Side-chain replacements in an antibody Fv against a bacterial GH39 protein

The target was a bacterial protein assigned to CAZy family GH39, possibly a single domain of it.

Target sequence: MAAHVYLSPYYFSKLFKKYQGIGFNAWVNHQRMVSAKELLCHSDWSIASIARNLGFSQTSYFCKVFRQAYQVTPQAYRQQINARSQTEPF

Starting Fv: VH: EVQLEESGPELVRPGTSVKISCKASGYIFIFNTIGWVKQRPGHGFEWIGDISPQDGMTTNNEKFRGKAILTADTSSSTAYMQLSSLTSEDSAVYFCARGNKELGGKDYWGQGTSVTVSS VL: DIVLTQAAFSNPVTLGASASISCRSSKSLLDSDGITYLYWYLQKPGQSPQLLIYQASNRASGAPDRFSGSGSGTDFTLRISRVEAEDVGVYYCAQNLDLPVTFGGGTKLEIK

Co-folded model of the target and the binder:
Amino acid sequence: MAAHVYLSPYYFSKLFKKYQGIGFNAWVNHQRMVSAKELLCHSDWSIASIARNLGFSQTSYFCKVFRQAYQVTPQAYRQQINARSQTEPF
Amino acid sequence: EVQLEESGPELVRPGTSVKISCKASGYIFIFNTIGWVKQRPGHGFEWIGDISPQDGMTTNNEKFRGKAILTADTSSSTAYMQLSSLTSEDSAVYFCARGNKELGGKDYWGQGTSVTVSS
Amino acid sequence: DIVLTQAAFSNPVTLGASASISCRSSKSLLDSDGITYLYWYLQKPGQSPQLLIYQASNRASGAPDRFSGSGSGTDFTLRISRVEAEDVGVYYCAQNLDLPVTFGGGTKLEIK
Repeated sequence: MAAHVYLSPYYFSKLFKKYQGIGFNAWVNHQRMVSAKELLCHSDWSIASIARNLGFSQTSYFCKVFRQAYQVTPQAYRQQINARSQTEPF
Repeated sequence: EVQLEESGPELVRPGTSVKISCKASGYIFIFNTIGWVKQRPGHGFEWIGDISPQDGMTTNNEKFRGKAILTADTSSSTAYMQLSSLTSEDSAVYFCARGNKELGGKDYWGQGTSVTVSS
Repeated sequence: DIVLTQAAFSNPVTLGASASISCRSSKSLLDSDGITYLYWYLQKPGQSPQLLIYQASNRASGAPDRFSGSGSGTDFTLRISRVEAEDVGVYYCAQNLDLPVTFGGGTKLEIK
């Protein structure tokens, strides 16, 4: 159990950037997109339900972030993965 | 300045494989996708696929299943495309291109790699 | 697959005049996010393609302000005001709404 130490959000973000090489928000967004890929592959949840589960208040913003990361819509990605599971992998 | 430098022209025999490189500079490599596009006279442009170097995810054109394999090496900021079981239909110019993160589209392109498959 | 249709040649234009290049899509390129996923590229002779227009109507960095894009849904137009000799090349539309990503066949700009 870590000791209870108060860190200001500014100091935490600066320290995180120093050791990870990227900002904390960019790292969090990447983790959300990794989770989105898992849900797209392994669930039948709607795109809206996935967005809500990952903490996006608007589905359109989730779709924008996903497309910025991967240059493909969440739905198109799911369709490709579903086609792959019915054929040989790449 | 953003630059994508592709490997040089390839003259190869049918049935062999070739691996084309695309070395990126001038930006943080893992933040943008790299796409690959084939150009032949009479066939225009055909999209082959995209790769995200951050996690290795690819999106692929099913027409190139078993033909093209996309990889990336973050330590060298280099994307690769391997073409296998080459035939004359694979003779083309192959471009790599960077996906624009915010706006989409391919905002920077390599110079193209000519692949010629001859007997 | 989404098919993008372009005429192979533009109507010939004189230097300094305007030109228009059309692209028709087999499916609406307007997504539920309010964005139209239509892109225009120019490939000058012997060169790599360059992005001119993103999302149907927005000019890419480095594209001259004489280039503009318009259209909605399935019908799109690239307009070139005051055509210059350096504008010679083949203009391609492309869509990134659905996989596979597809390109139009290209329209060669002809100057009288």

The site lay on helices and adjoining loops, within K18–K37 and R67–E88. Numbering is sequential along each chain; binder residues are marked VH or VL, and unmarked residues are the target's. Nothing was measured in a laboratory: all structures and outcomes were computed. Each mutant was built on and compared with the best design so far, the incumbent. The starting Fv could not be placed reliably on the target.

Mutant 1. VH F31→W and VH T58→I were examined together, and predicted binding was enhanced. A defined complex emerged, with VH W31 of CDR-H1 resting on I22 and A26 and VH I58 of CDR-H2 making no consistent contact. The larger ring plausibly suited this nonpolar patch, although neither replacement was tested alone. Both were carried forward.

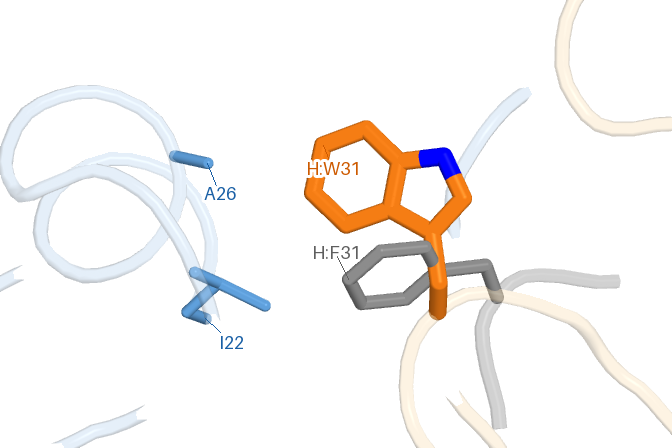
VH F31→W beside I22 and A26, with the old side chain gray, the new one orange and target residues blue. Here and below, any dashes link polar atoms that lie close in one sampled model; the text counts only contacts that most of the models share.

Mutant 2. The VH I30→L, VH S52→E variant showed much poorer predicted binding. VH I30 had lain against I22 and VH S52 of CDR-H2 against Y70, but the mutant had no reliable placement. A long, charged glutamate may have fitted badly in a serine's space, though the leucine could also have been responsible.

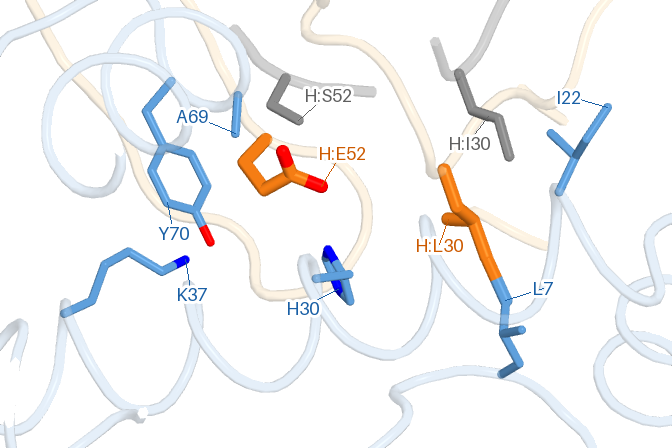
VH S52→E and VH I30→L, with I22, H30, K37 and Y70 among the target residues drawn.

Mutant 3. The VH G99→W variant's computed affinity declined relative to the incumbent. This CDR-H3 glycine had only grazed Q71, and with tryptophan the binding mode became uncertain. There was probably too little room for an indole.

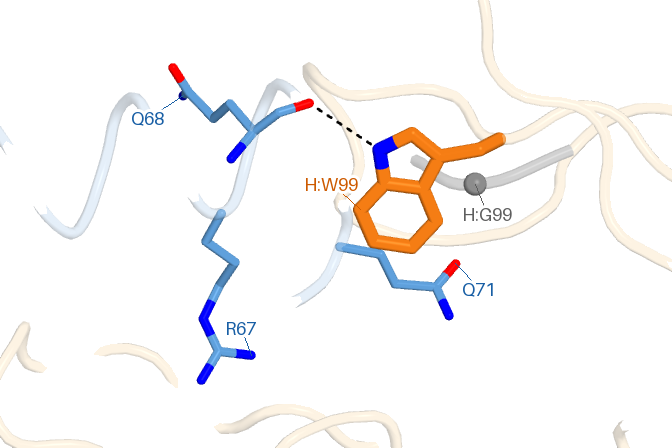
VH G99→W with R67, Q68 and Q71.

Mutant 4. VH G99→F with VL D98→E lowered predicted binding. Again no dependable complex formed. VL D98 of CDR-L3 had made no lasting contact, so the ring near Q71 was the likelier, though unisolated, cause.

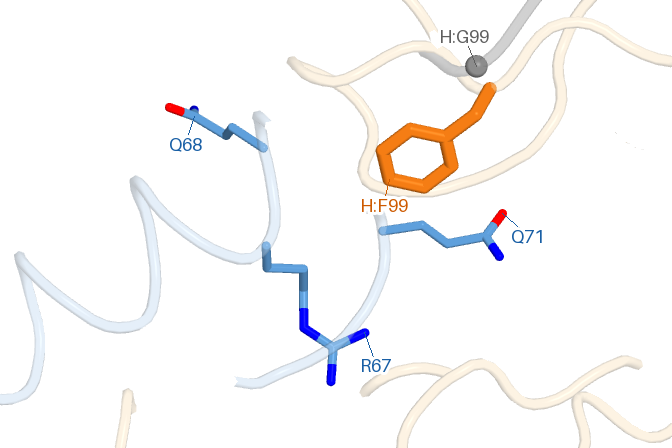
VH G99→F with R67, Q68 and Q71.

Mutant 5. In this binder, VH G104→I boosted predicted binding. The CDR-H3 glycine had scarcely reached Q71, whereas isoleucine packed against R67 and Q68, presumably along their aliphatic portions. Backbone hydrogen bonds also appeared from VH G105 to Q71 and from VL N96 to R67. The replacement was carried forward.

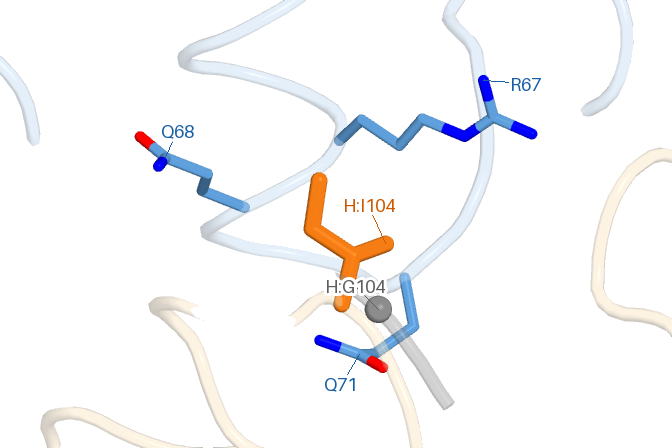
VH G104→I with R67, Q68 and Q71.

Mutant 6. The VH Q54→H, VH M57→Y variant was predicted to perform far worse than the incumbent. In CDR-H2, VH Q54 had packed and hydrogen-bonded with H30, while VH M57 had nestled among K37, Y70 and Y77. The mutant could not be positioned with confidence. A rigid ring may have been unable to follow methionine's flexible path, but the replacements were not separated.

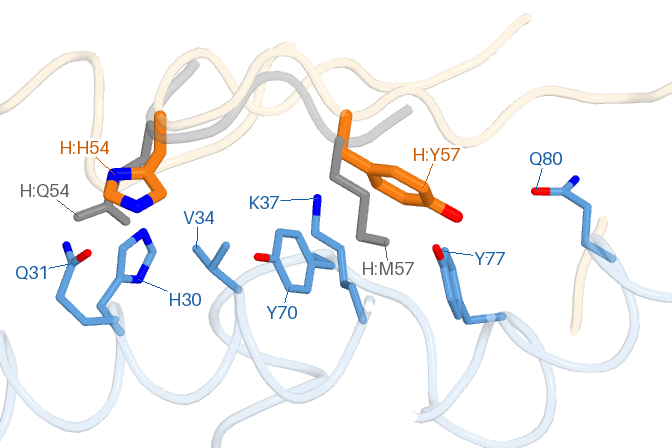
VH M57→Y and VH Q54→H, with H30, K37, Y70 and Y77 among the target residues drawn.

Mutant 7. VH I104→T was examined, and predicted binding was sharply diminished. Threonine still met R67 and Q68, so the contacts alone did not explain the loss. Its smaller size and hydroxyl group probably gave poorer nonpolar coverage.

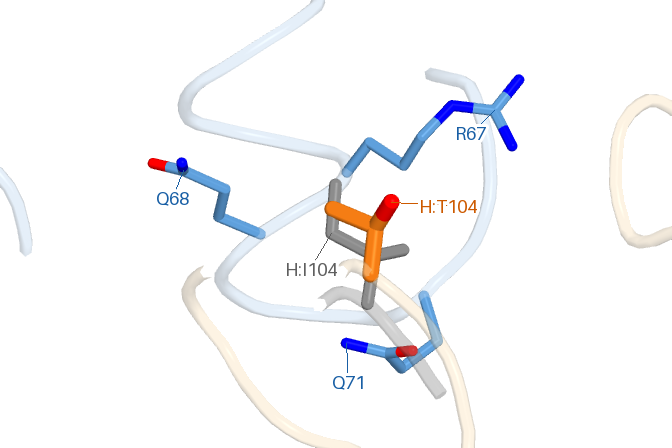
VH I104→T with R67, Q68 and Q71.

Mutant 8. The VH I28→Y, VL L97→A variant showed better predicted binding. VH I28 of CDR-H1 had brushed G21 and I22; tyrosine packed on G21 and hydrogen-bonded to the K18 backbone. VH W31 gained a hydrogen bond to the Q20 backbone and packing with W27 and H30, while VH Q54 stopped packing on H30. In CDR-L3, VL A97 lost the leucine's backbone hydrogen bond to R67 and retained only marginal contact. Closer seating of CDR-H1 may have outweighed these losses, though credit could not be divided. Both replacements were carried forward.

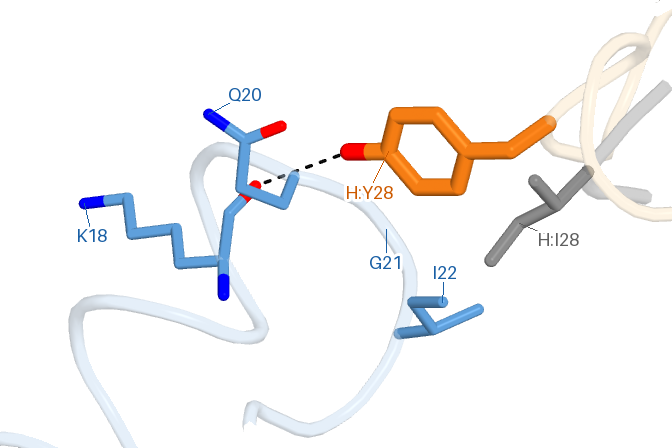
VH I28→Y with K18, Q20, G21 and I22.

Mutant 9. The VH W31→G, VH T59→L variant's computed affinity fell far below the incumbent's. VH W31 had engaged Q20, I22, W27 and H30, and VH T59 of CDR-H2 had rested on V72; no credible placement remained. Removing the indole was the likelier cause, although the leucine may have contributed.

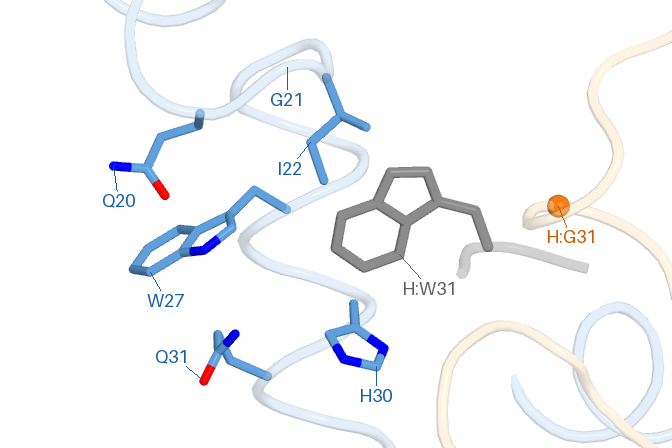
VH W31→G, with Q20, I22, W27 and H30 among the target residues drawn.

Mutant 10. VH Q54→Y kept predicted binding about steady. The hydrogen bond to H30 gave way to one with Q31 and to packing along H30, Q31 and V34. The position evidently had room for a ring, but broader contact brought no clear gain, and glutamine was retained.

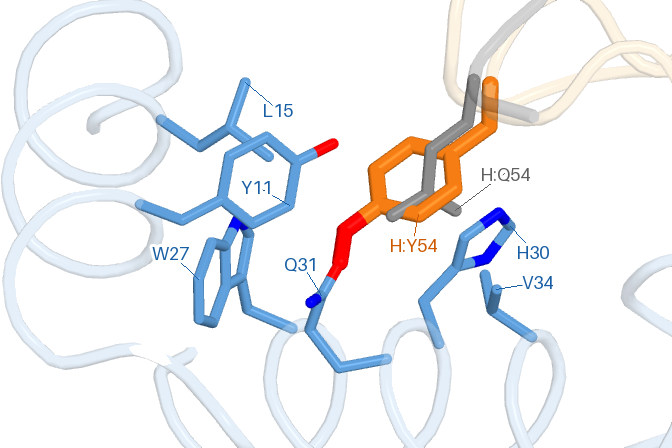
VH Q54→Y, with H30, Q31 and V34 among the target residues drawn.

Mutant 11. In this binder, VH G99→N did not appreciably alter predicted binding. Asparagine packed on Q71, which glycine had only skimmed. Hydrogen bonds formed from the VH I30 backbone to H30 and from VH Q54 to Q31, and VH W31 regained A26. However, VH Y28 lost K18 and G21, and VH W31 lost its bond to Q20. These changes apparently cancelled, and glycine was retained.

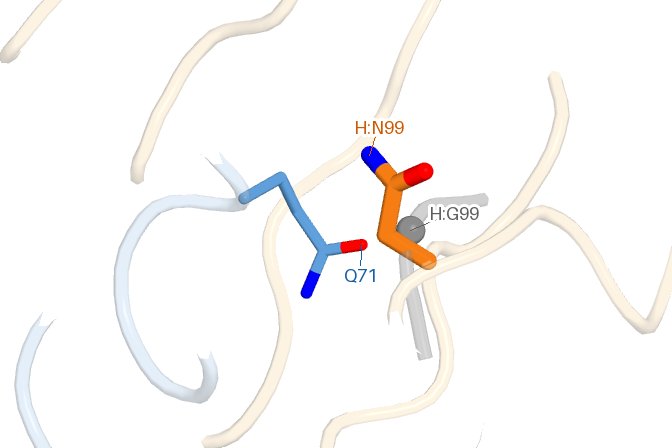
VH G99→N with Q71.

Mutant 12. The VL N96→R, VL L99→Q variant was predicted to perform far worse than the incumbent. In CDR-L3, VL N96 had hydrogen-bonded with R67 and Q71, and VL L99 had covered V72 and A76. The Fv shifted, with VL R96 forming a salt bridge to D44 and VL Q99 lying against S49 and R52. Links from VH E62 to Q80 and R84, and from VL Y37 to R67, disappeared. A positive charge near R67 and a polar group over V72 could each have disfavored the original position.

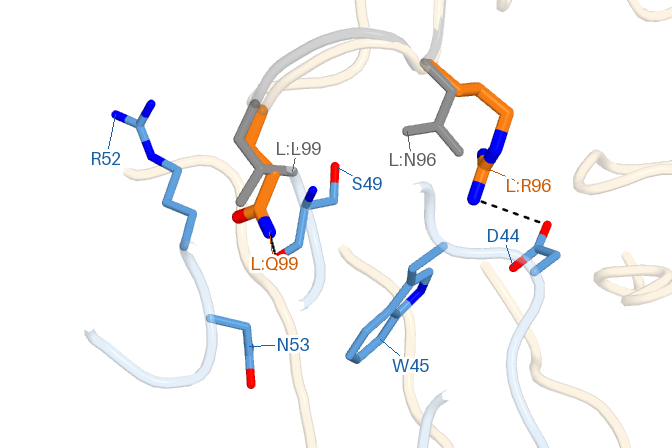
VL L99→Q and VL N96→R with D44, W45, S49, R52 and N53, the old binder laid onto the new pose.

Mutant 13. VH M57→I and VH I104→V were examined together, and predicted binding was greatly diminished. Both residues kept their packing partners, and VL A97 gained a backbone hydrogen bond to R67. Yet the salt bridges from VH D55 to K37 and from VL D33 to R67 were lost. Altered branching or shorter reach may have disturbed these neighboring charge pairs.

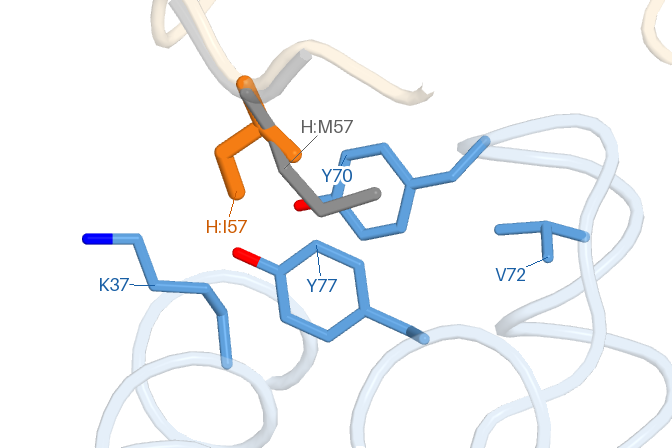
VH M57→I with K37, Y70, V72 and Y77.

Mutant 14. The VH G105→I variant showed poorer predicted binding. This CDR-H3 position kept its backbone hydrogen bond to Q71, and the new side chain added no contact. Elsewhere, VH Q54 regained packing on H30 and VH Y28 lost its bond to K18. These changes did not clearly explain the decline; the loop may have needed glycine's flexibility.

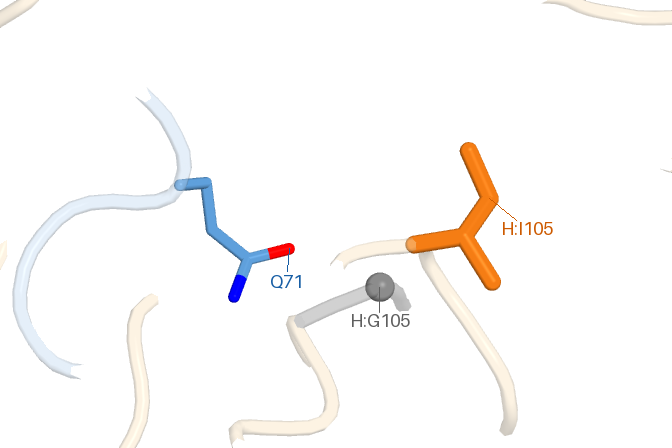
VH G105→I with Q71.

Mutant 15. The VL Y37→R, VL L99→N variant's computed affinity dropped steeply relative to the incumbent. VL Y37 of CDR-L1 had packed and hydrogen-bonded with R67, whereas arginine brought a like charge beside it. VL N99 hardly reached V72 and A76, which leucine had covered. VH D55 also lost packing with V34 and Y70, and VH E62 its bond to Q80. Repulsion and lost nonpolar contact probably both contributed.

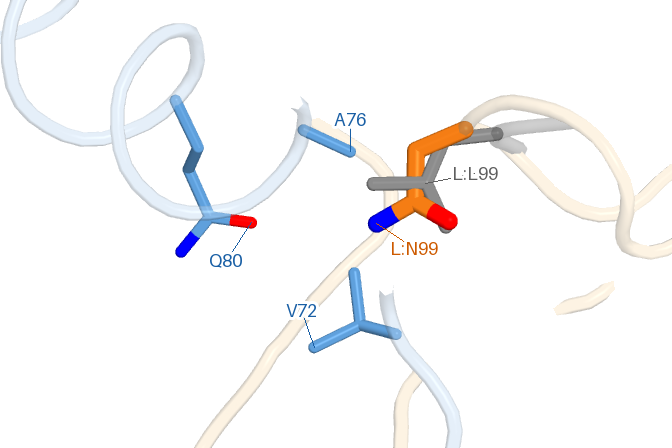
VL L99→N with V72, A76 and Q80.

Mutant 16. VL D33→R with VL Y37→F lowered predicted binding. In CDR-L1, VL R33 lay against S60 and K64 instead of forming a salt bridge with R67, and VL F37 kept its packing on R67 but lacked the hydrogen-bonding hydroxyl. VL A97 gained a backbone bond to R67, while bonds from VH Y28 to K18 and VL N96 to Q71 were lost. R67 appeared to favor acidic and hydrogen-bonding partners.

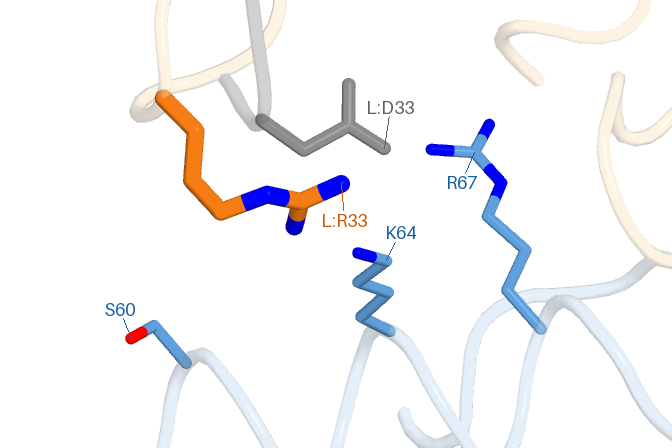
VL D33→R with S60, K64 and R67.

Mutant 17. In this binder, VH Q54→L with VL Y37→N reduced predicted binding. VH L54 touched H30 without a hydrogen bond, and VL N37 hydrogen-bonded to R67 without the ring's packing. VL N96 gained a bond to R67 and VL L99 reached Q80, but the VL D33 salt bridge and the bonds from VH Y28 to K18 and VL N96 to Q71 were lost. Either replacement could have been responsible.

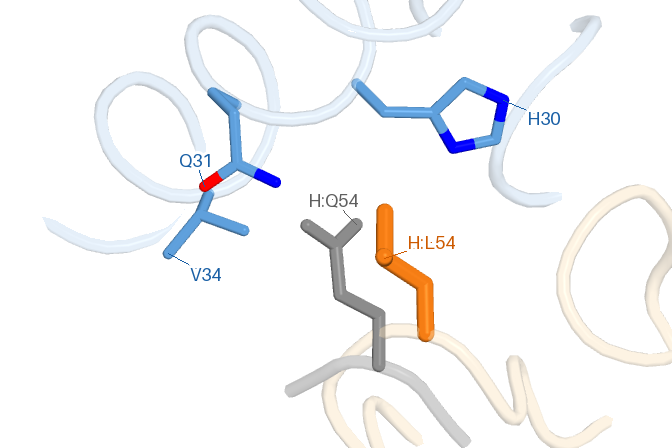
VH Q54→L with H30, Q31 and V34.

The best design overall was mutant 8, carrying VH I28→Y, VH F31→W, VH T58→I, VH G104→I and VL L97→A. Its predicted binding was far better than that of the starting Fv, although the modelled interface was only moderately confident.

Final Fv: VH: EVQLEESGPELVRPGTSVKISCKASGYYFIWNTIGWVKQRPGHGFEWIGDISPQDGMITNNEKFRGKAILTADTSSSTAYMQLSSLTSEDSAVYFCARGNKELIGKDYWGQGTSVTVSS VL: DIVLTQAAFSNPVTLGASASISCRSSKSLLDSDGITYLYWYLQKPGQSPQLLIYQASNRASGAPDRFSGSGSGTDFTLRISRVEAEDVGVYYCAQNADLPVTFGGGTKLEIK

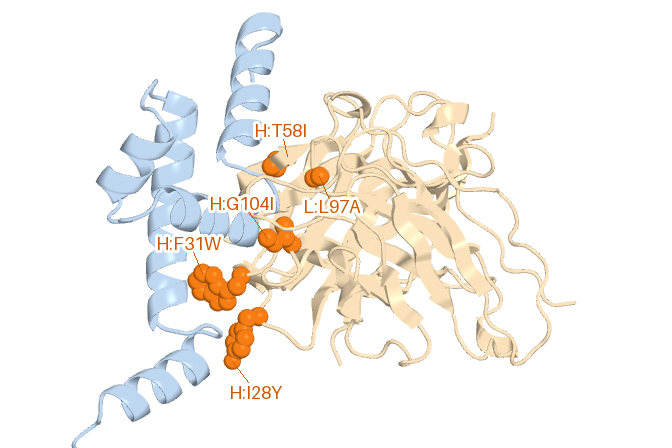
The whole final complex, with the target pale blue, the binder pale orange and side chains that differ from the start as orange spheres.

The predictions favored a large aromatic at VH 31 against I22, W27 and H30, with tyrosine at VH 28 nearby, and isoleucine at VH 104 against R67 and Q68. R67 was best served by aspartates at VL 31 and VL 33, tyrosine at VL 37 and asparagine at VL 96. Around K37 and Y70, the favored design kept a small VH S52, an acidic VH D55 and a flexible VH M57. Nonpolar VL L99 covered V72 and A76, while framework VH N60, VH E62 and VH R65 made polar contacts across Q80, R84, T87 and E88. VH 54 tolerated tyrosine and VH 99 asparagine, without gain. The predictions argued against aromatics at VH 99, isoleucine at VH 105 and smaller side chains at VH 104. From paired replacements, and so less certainly, they also disfavored positive charge near R67, polar residues at VL 99 and loss of the VH 31 ring.